Researcher: The target is a guanylate cyclase domain-containing protein from Pseudonocardiaceae, possibly just one domain of it: MGLEPISRAVLVVDVEKSSERHDREKVELREALYQVLHSGLEAAGLPAERYRLDDLGDGVLAVVDSEVLPLLDPLLEVAVDGLARFNARRDPVSWLRLRFGVHFGLIARDAHGWVGDDVTTAFRIVNGEGVKSVLRAAARAQSVVVVSDAVYRSVVRPGYRGLRAASYRQIHDGGRQVWVRVPGYAEPPVPAEDARPPAPVAAEQAAKSISISTANGNVFAADTIGHVDARTGLGGAP

The starting binder is a nanobody: QVQLQESGGGLVQAGGSLRLSCAASGSVTRIDQAGWYRQAPGKQREFVAISLIRATFAAGSVKGRFTISRDNAKNTVYLQMNSLEPEDTAVYYCNVNIGWDSYWGQGTQVTVSA

Here is the predicted structure of the unmutated complex.
Amino acid sequence: MGLEPISRAVLVVDVEKSSERHDREKVELREALYQVLHSGLEAAGLPAERYRLDDLGDGVLAVVDSEVLPLLDPLLEVAVDGLARFNARRDPVSWLRLRFGVHFGLIARDAHGWVGDDVTTAFRIVNGEGVKSVLRAAARAQSVVVVSDAVYRSVVRPGYRGLRAASYRQIHDGGRQVWVRVPGYAEPPVPAEDARPPAPVAAEQAAKSISISTANGNVFAADTIGHVDARTGLGGAP
Amino acid sequence: QVQLQESGGGLVQAGGSLRLSCAASGSVTRIDQAGWYRQAPGKQREFVAISLIRATFAAGSVKGRFTISRDNAKNTVYLQMNSLEPEDTAVYYCNVNIGWDSYWGQGTQVTVSA
Repeated sequence: MGLEPISRAVLVVDVEKSSERHDREKVELREALYQVLHSGLEAAGLPAERYRLDDLGDGVLAVVDSEVLPLLDPLLEVAVDGLARFNARRDPVSWLRLRFGVHFGLIARDAHGWVGDDVTTAFRIVNGEGVKSVLRAAARAQSVVVVSDAVYRSVVRPGYRGLRAASYRQIHDGGRQVWVRVPGYAEPPVPAEDARPPAPVAAEQAAKSISISTANGNVFAADTIGHVDARTGLGGAP
Repeated sequence: QVQLQESGGGLVQAGGSLRLSCAASGSVTRIDQAGWYRQAPGKQREFVAISLIRATFAAGSVKGRFTISRDNAKNTVYLQMNSLEPEDTAVYYCNVNIGWDSYWGQGTQVTVSA
């Protein structure tokens, strides 16, 4: 019997460069990952019946029957602190470095696993090359947090709890607008490849794109693909 | 329609061992996660150990002393408790999650005497 989807929060945690580590080191890093995650879950007041964890090998998927705000604060704040304590006893080349991805949406569970595009979205944003590049550029950091645009608009931009919109930077990654924060940095660093000036051909390509849109214009002048208007349809995730 | 039967609690001297069992019966399909929690008098219920499909983890206070395991053929979850200390005295609860359905046992008393 399948369950109908309901609104759930999603946290994906991935270990940077897990495949480059020896097996004994992987065991220690996985234990640390679970320790910081459980400390965050406890701080967020999430009892066992409110979440499900799936081990991904080099990361964890957490699906939570809760609002998304507790995942950002206090869960991630406690997890980030725990990560720092774990790494304090290690050389930086051996640090556990984590990517945290946060999203929410309609998710169901069936006999074989999680069902819904919103779970896939959480995986895509945490695995985006833009997000990975930000963490690589943040040599002194131990983690990066990426949130979907929906999460940013809902709880980060308003500034609930200790969330600070000024610490997030919008990036375009994998065809999506997402927001990144690097704990320990006032603003996320700009990777060197993102700082390059645009090639001269890019300006011509943008002009061609505008011309193409104008040629289609009157049918969908305010529409997405389909209909960009003041009230975009429910099928458009922000 | 899932029932949990806990067993294995009791009185034990410090340094001793106990093995708790939690057998699930009824409409048990796949146990997505199972765990042990405990509650000492006057305290909040706290996490002890969790078993996922491919991983286990125990709380720092019991790490190295307690081991969670399970036998999927018998739909049974175990907690092996070694090197018991008086502060381990509590009612121990089994939790089993099948999808979003969460089931709790009635609890089994563990008492560790000095």

Where does it sit?

Modeller: Against a patch of helices and strands. The target's helical residues there include Glu31, Tyr34, Gln35, His38, Ala48 and Glu49, and its strands contribute Arg8, Tyr51, Arg52, Leu53, Arg109 and Trp114. Numbering is sequential along each chain and follows no antibody scheme. Every structure and binding effect we discuss is computed, and none is measured.

Researcher: The starting design is the incumbent, then. What does Q33F in CDR1 do?

Modeller: The modelled interface deteriorates sharply. The binder's Gln33 hydrogen-bonds to the backbone of target Tyr51 and Leu53 and rests against Arg52. With phenylalanine, no reliable pose emerges. Its ring cannot make those bonds, which probably matters.

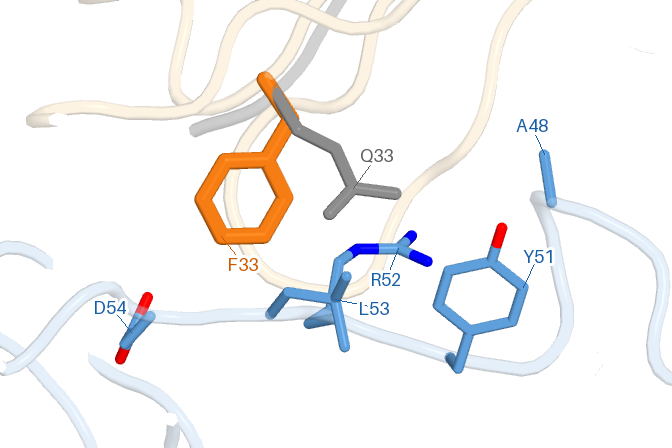
Q33F, laid onto the earlier pose near target Tyr51, Arg52 and Leu53, with the old side chain gray, the new one orange and target residues blue. The close-ups each come from a single predicted structure, whose polar contacts are dashed; a bond that most other predictions lack is treated as absent in the text.

Researcher: And F57A, in CDR2?

Modeller: Predicted binding is essentially unchanged, so the incumbent stays. Phe57 lies against the target's helical Tyr34, Gln35 and His38, whereas alanine reaches only Tyr34. Meanwhile, the backbone of binder Phe47 gains a hydrogen bond to target Glu42, which may offset the lost packing.

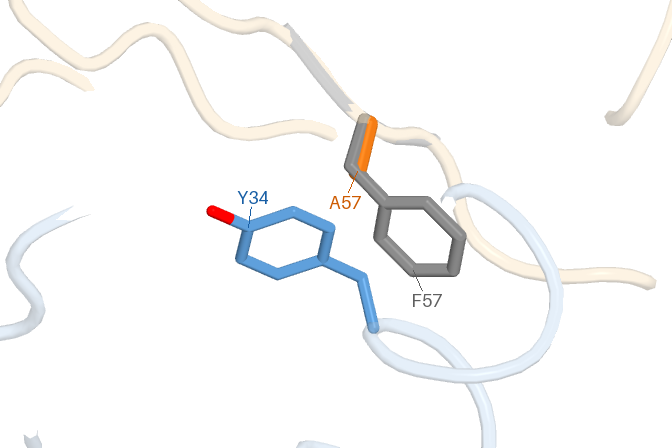
F57A beside target Tyr34, with the old binder laid onto the new pose.

Researcher: What about F57W at the same position?

Modeller: The modelled interaction gets stronger, and this becomes the incumbent. Tryptophan packs against target Tyr34 and His38, though it drops phenylalanine's contact with Gln35. The contacts alone don't explain the gain, but a broader ring may cover those aromatic neighbours better.

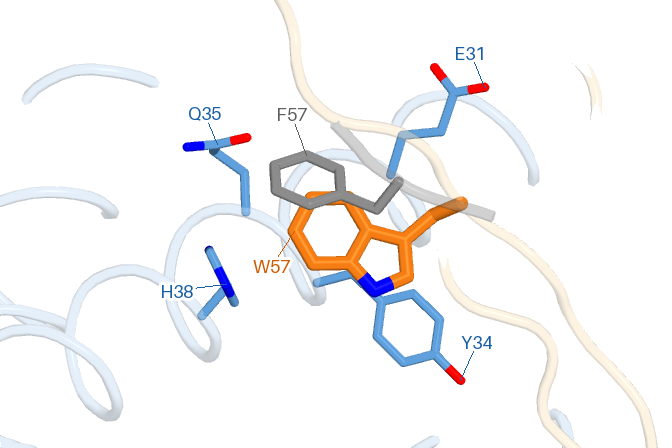
F57W with target Glu31, Tyr34, Gln35 and His38.

Researcher: How does G99D in CDR3 fare?

Modeller: It is predicted to diminish binding severely. Gly99 hydrogen-bonds through its backbone to target Arg52, and the aspartate variant cannot be placed with confidence. The loop may need glycine's flexibility or its lack of bulk.

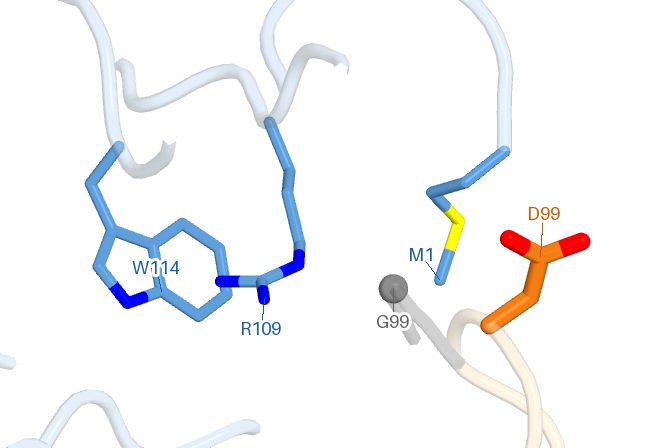
G99D with target Met1, Arg109 and Trp114.

Researcher: And G99L?

Modeller: The modelled interaction is again much weaker. Leucine keeps the backbone bond to target Arg52 and adds packing against Arg109, while binder Trp57 picks up target Gln35. Those contacts don't account for the loss. Since a charged and a hydrophobic side chain both do badly, I suspect the loop needs a shape that glycine permits.

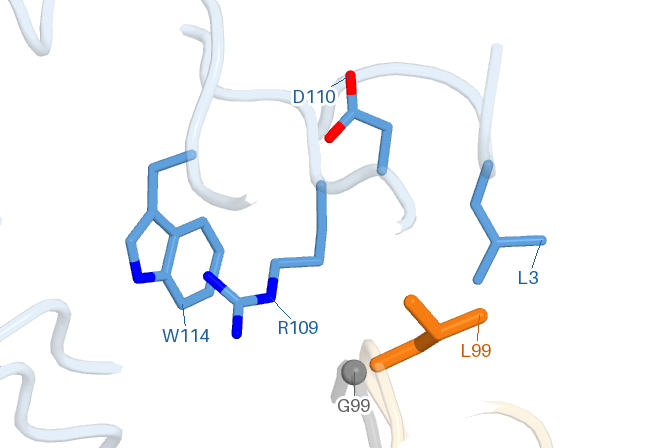
G99L with target Leu3, Arg109, Asp110 and Trp114.

Researcher: What happens with N95W+W100R, both in CDR3?

Modeller: The modelled interface deteriorates badly, leaving no dependable pose. In the incumbent, Asn95 only grazes target Ala48. Trp100 nestles among target Arg8, Arg52, Val63 and Trp114, and its backbone bonds to Arg52. An arginine there would bring positive charge near two target arginines, but the new bulk at binder position 95 could also be responsible.

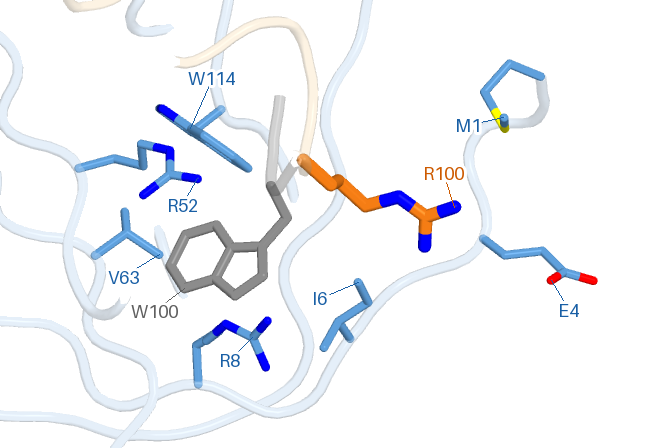
W100R, laid onto the earlier pose near target Arg8, Arg52, Val63 and Trp114.

Researcher: And W57I+N97W, spanning CDR2 and CDR3?

Modeller: Predicted binding falls steeply, and the placement becomes uncertain. The pair removes the Trp57 ring from target Tyr34 and His38. It also replaces Asn97, which hydrogen-bonds to the backbone of target Ala48 and touches Arg52. Crowding at position 97 is plausible, though this round cannot separate the changes.

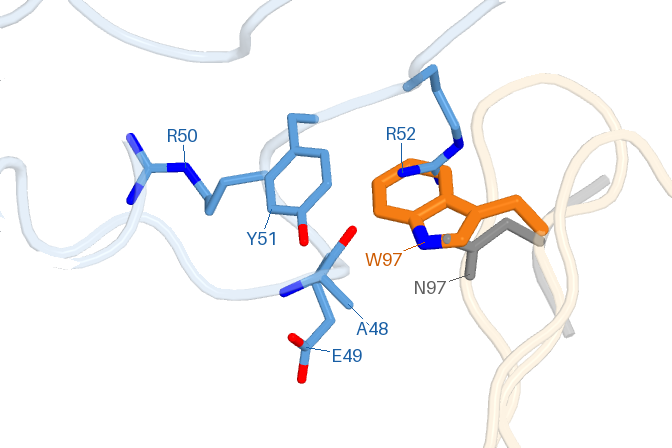
N97W, laid onto the earlier pose near target Ala48, Glu49, Tyr51 and Arg52.

Researcher: What does I53M do in CDR2?

Modeller: The modelled interaction gets far weaker, with no trustworthy pose. The binder's Ile53 has no lasting contact with the target, so contacts offer no explanation. Its branched side chain might support the shape of the loop.

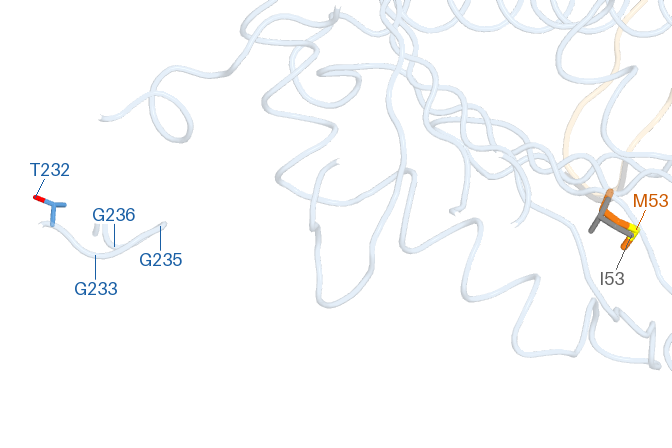
I53M with target Thr232, Gly233, Gly235 and Gly236.

Researcher: How about A58S+D101Y, in CDR2 and CDR3?

Modeller: The modelled interface improves, and both changes join Trp57 in the incumbent. Neither alanine nor serine at position 58 touches the target consistently, and position 101 bonds to target Arg52 through its backbone before and after. The difference appears at binder Trp100, which trades packing on target Arg52 for packing on Ile107. That more hydrophobic partner may suit the ring, but neither change can take the credit alone.

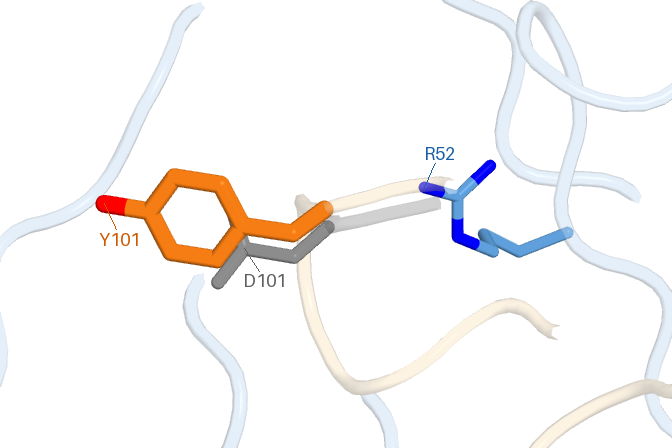
D101Y beside target Arg52.

Researcher: What comes of Q33Y+S102R, in CDR1 and CDR3?

Modeller: Together they are predicted to diminish binding greatly, and no convincing pose remains. Gln33 in the incumbent bonds to the backbone of target Tyr51 and Leu53 and packs against Tyr51, while Ser102 touches target Glu49. Arginine might seem a natural partner for that glutamate, but target Arg52 is also close. Tyrosine at position 33 may share phenylalanine's problem, so the effect of S102R itself is unknown.

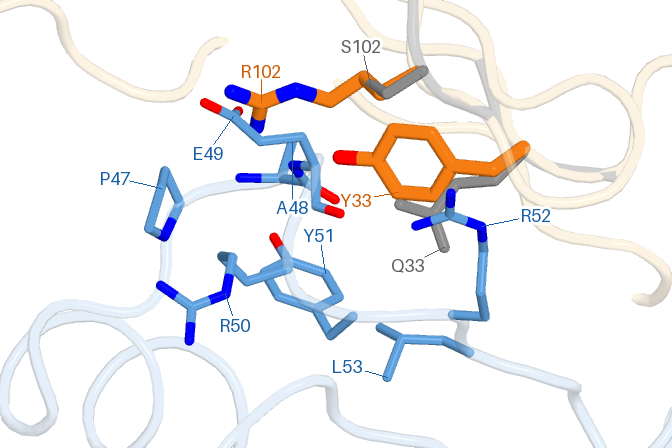
S102R and Q33Y, laid onto the earlier pose near target Glu49, Tyr51, Arg52 and Leu53.

Researcher: And N97Q by itself?

Modeller: The modelled interface deteriorates markedly. Asn97 has its bond to the backbone of target Ala48 and its contact with Arg52, while the glutamine variant has no settled pose. The amide is retained on a side chain just one carbon longer, which suggests little spare room.

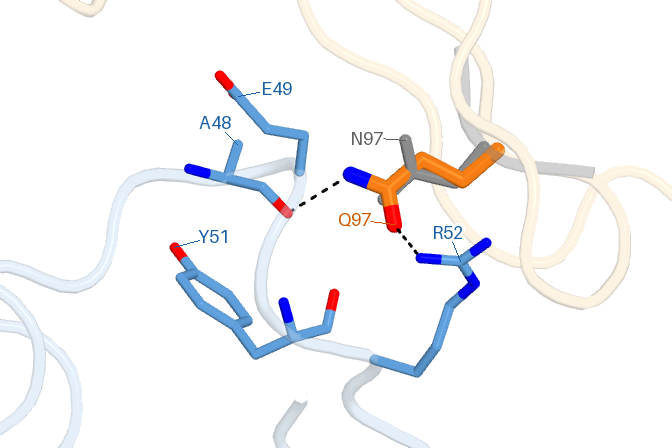
N97Q with target Ala48, Glu49, Tyr51 and Arg52.

Researcher: What about N97L?

Modeller: Here too the modelled interaction gets much weaker, and the pose is unresolved. Leucine branches like asparagine but is somewhat bulkier and cannot offer the side-chain bond to target Ala48. Either difference could matter, although bulk would also explain glutamine.

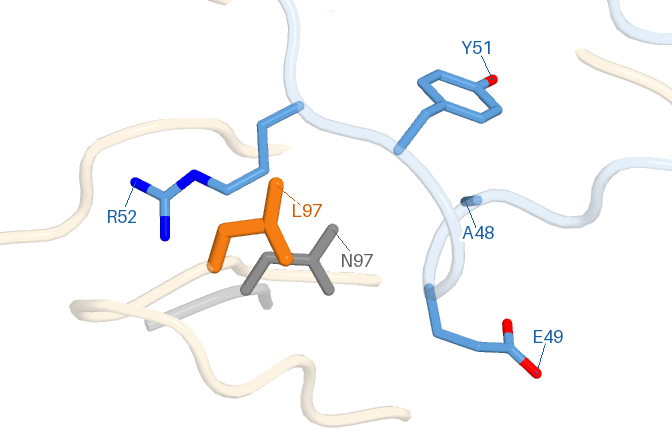
N97L with target Ala48, Glu49, Tyr51 and Arg52.

Researcher: Back in CDR1, what does Q33R do?

Modeller: Predicted binding drops a long way, again without a credible pose. Glutamine's amide can both donate and accept hydrogen bonds, which suits the exposed backbone of target Tyr51 and Leu53. Arginine only donates, and would put positive charge beside target Arg52. Taken with the aromatic variants, this points to a need for glutamine's particular reach and bonding pattern.

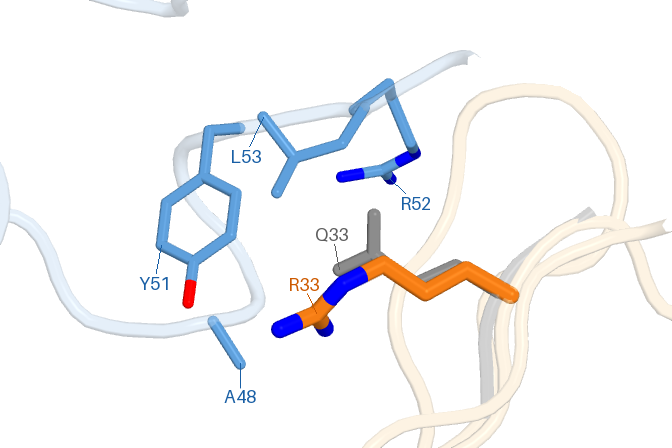
Q33R, laid onto the earlier pose near target Tyr51, Arg52 and Leu53.

Researcher: And N97G?

Modeller: It is predicted to boost binding and is carried into the incumbent. Glycine gives up the bond to target Ala48 and only brushes Arg52. Around it, binder Gln33 gains packing against that arginine and Ser102 gains a hydrogen bond to it, while the backbone of Trp100 loses one. So asparagine's bond is dispensable. Removing the side chain may let its neighbours settle around target Arg52, which fits the poor results with larger residues here.

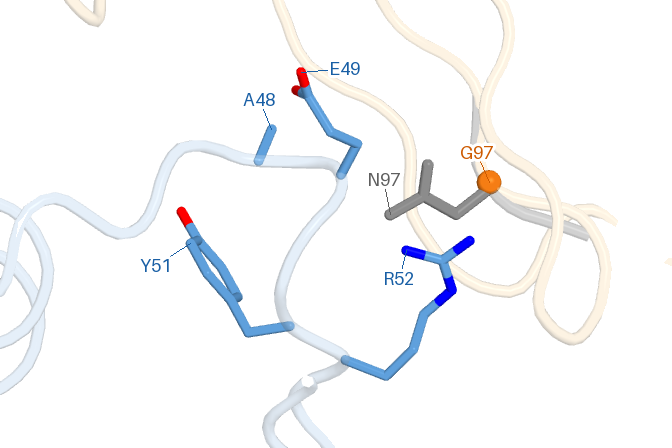
N97G with target Ala48, Glu49, Tyr51 and Arg52.

Researcher: What does R30I+W57Y give, in CDR1 and CDR2?

Modeller: The modelled interaction holds about level, and the incumbent stays. Arg30 bonds to the backbone of target Ala111 but sits near the like charge of target Arg109. Isoleucine sheds both the bond and the repulsion, and rests on Ala111. Tyr57 keeps the packing that Trp57 now has with target Tyr34, Gln35 and His38, and adds a hydrogen bond to Gln35. Binder Gln33 loses its packing on target Tyr51. Gains and losses may cancel.

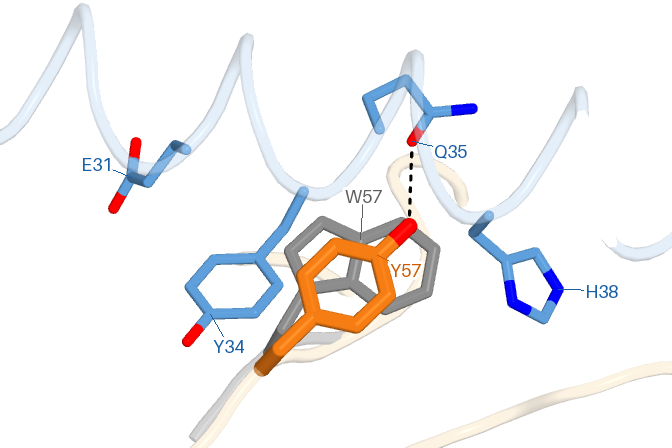
W57Y with target Glu31, Tyr34, Gln35 and His38.

Researcher: And R30W+R54V, in the same two loops?

Modeller: The modelled interface deteriorates heavily, and the binder's position becomes doubtful. Both arginines bond to target backbone in the incumbent, Arg30 at Ala111 and Arg54 at Asp55. The previous round tolerates losing Arg30, so tryptophan's bulk or the loss of Arg54 seems a likelier cause, but neither is isolated.

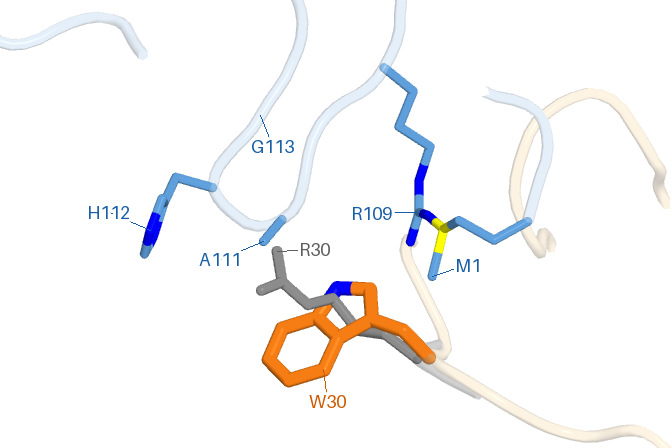
R30W, laid onto the earlier pose near target Arg109, Ala111, His112 and Gly113.

Researcher: Which design comes out best overall?

Modeller: The one carrying F57W+A58S+N97G+D101Y. Its predicted binding is far better than the start's, with moderate confidence in the modelled interface. Its sequence is: QVQLQESGGGLVQAGGSLRLSCAASGSVTRIDQAGWYRQAPGKQREFVAISLIRATWSAGSVKGRFTISRDNAKNTVYLQMNSLEPEDTAVYYCNVGIGWYSYWGQGTQVTVSA

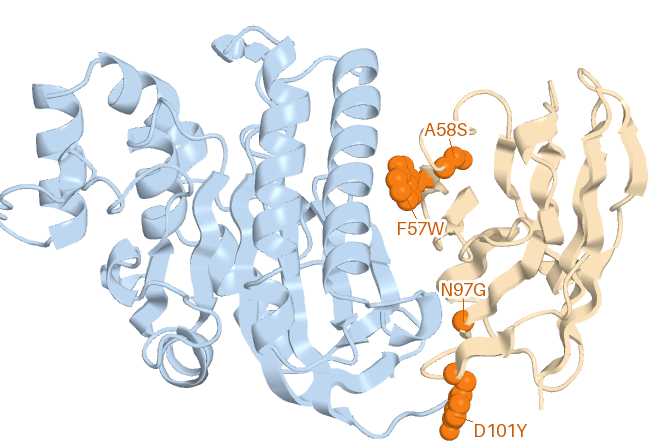
The whole final complex, with the target pale blue, the binder pale orange and side chains that differ from the start as orange spheres.

Researcher: What does this target want from a binder?

Modeller: The predictions favor a close fit around the target's Tyr51, Arg52 and Leu53. Binder Gln33 bonds to the backbone there, while the backbones of Gly99 and Tyr101, along with Ser102, bond to Arg52. Glycine is preferred at binder positions 97 and 99, and Tyr101 is supported only together with Ser58.

On either side, the predictions favor aromatic packing. Binder Trp100 lies among target Ile6, Arg8, Val63, Ile107 and Trp114. Binder Trp57 covers the target's helical Tyr34, Gln35 and His38, though that position is more forgiving. Salt bridges from binder Asp32 to target Arg109 and binder Lys63 to target Glu31 are present at both start and finish, but no change probes them.

The predictions argue against aromatics or arginine at binder position 33, anything bulkier than asparagine at 97, aspartate or leucine at 99, and methionine in place of Ile53. They also suggest caution in replacing binder Trp100 or Arg54, although that evidence comes only from paired changes.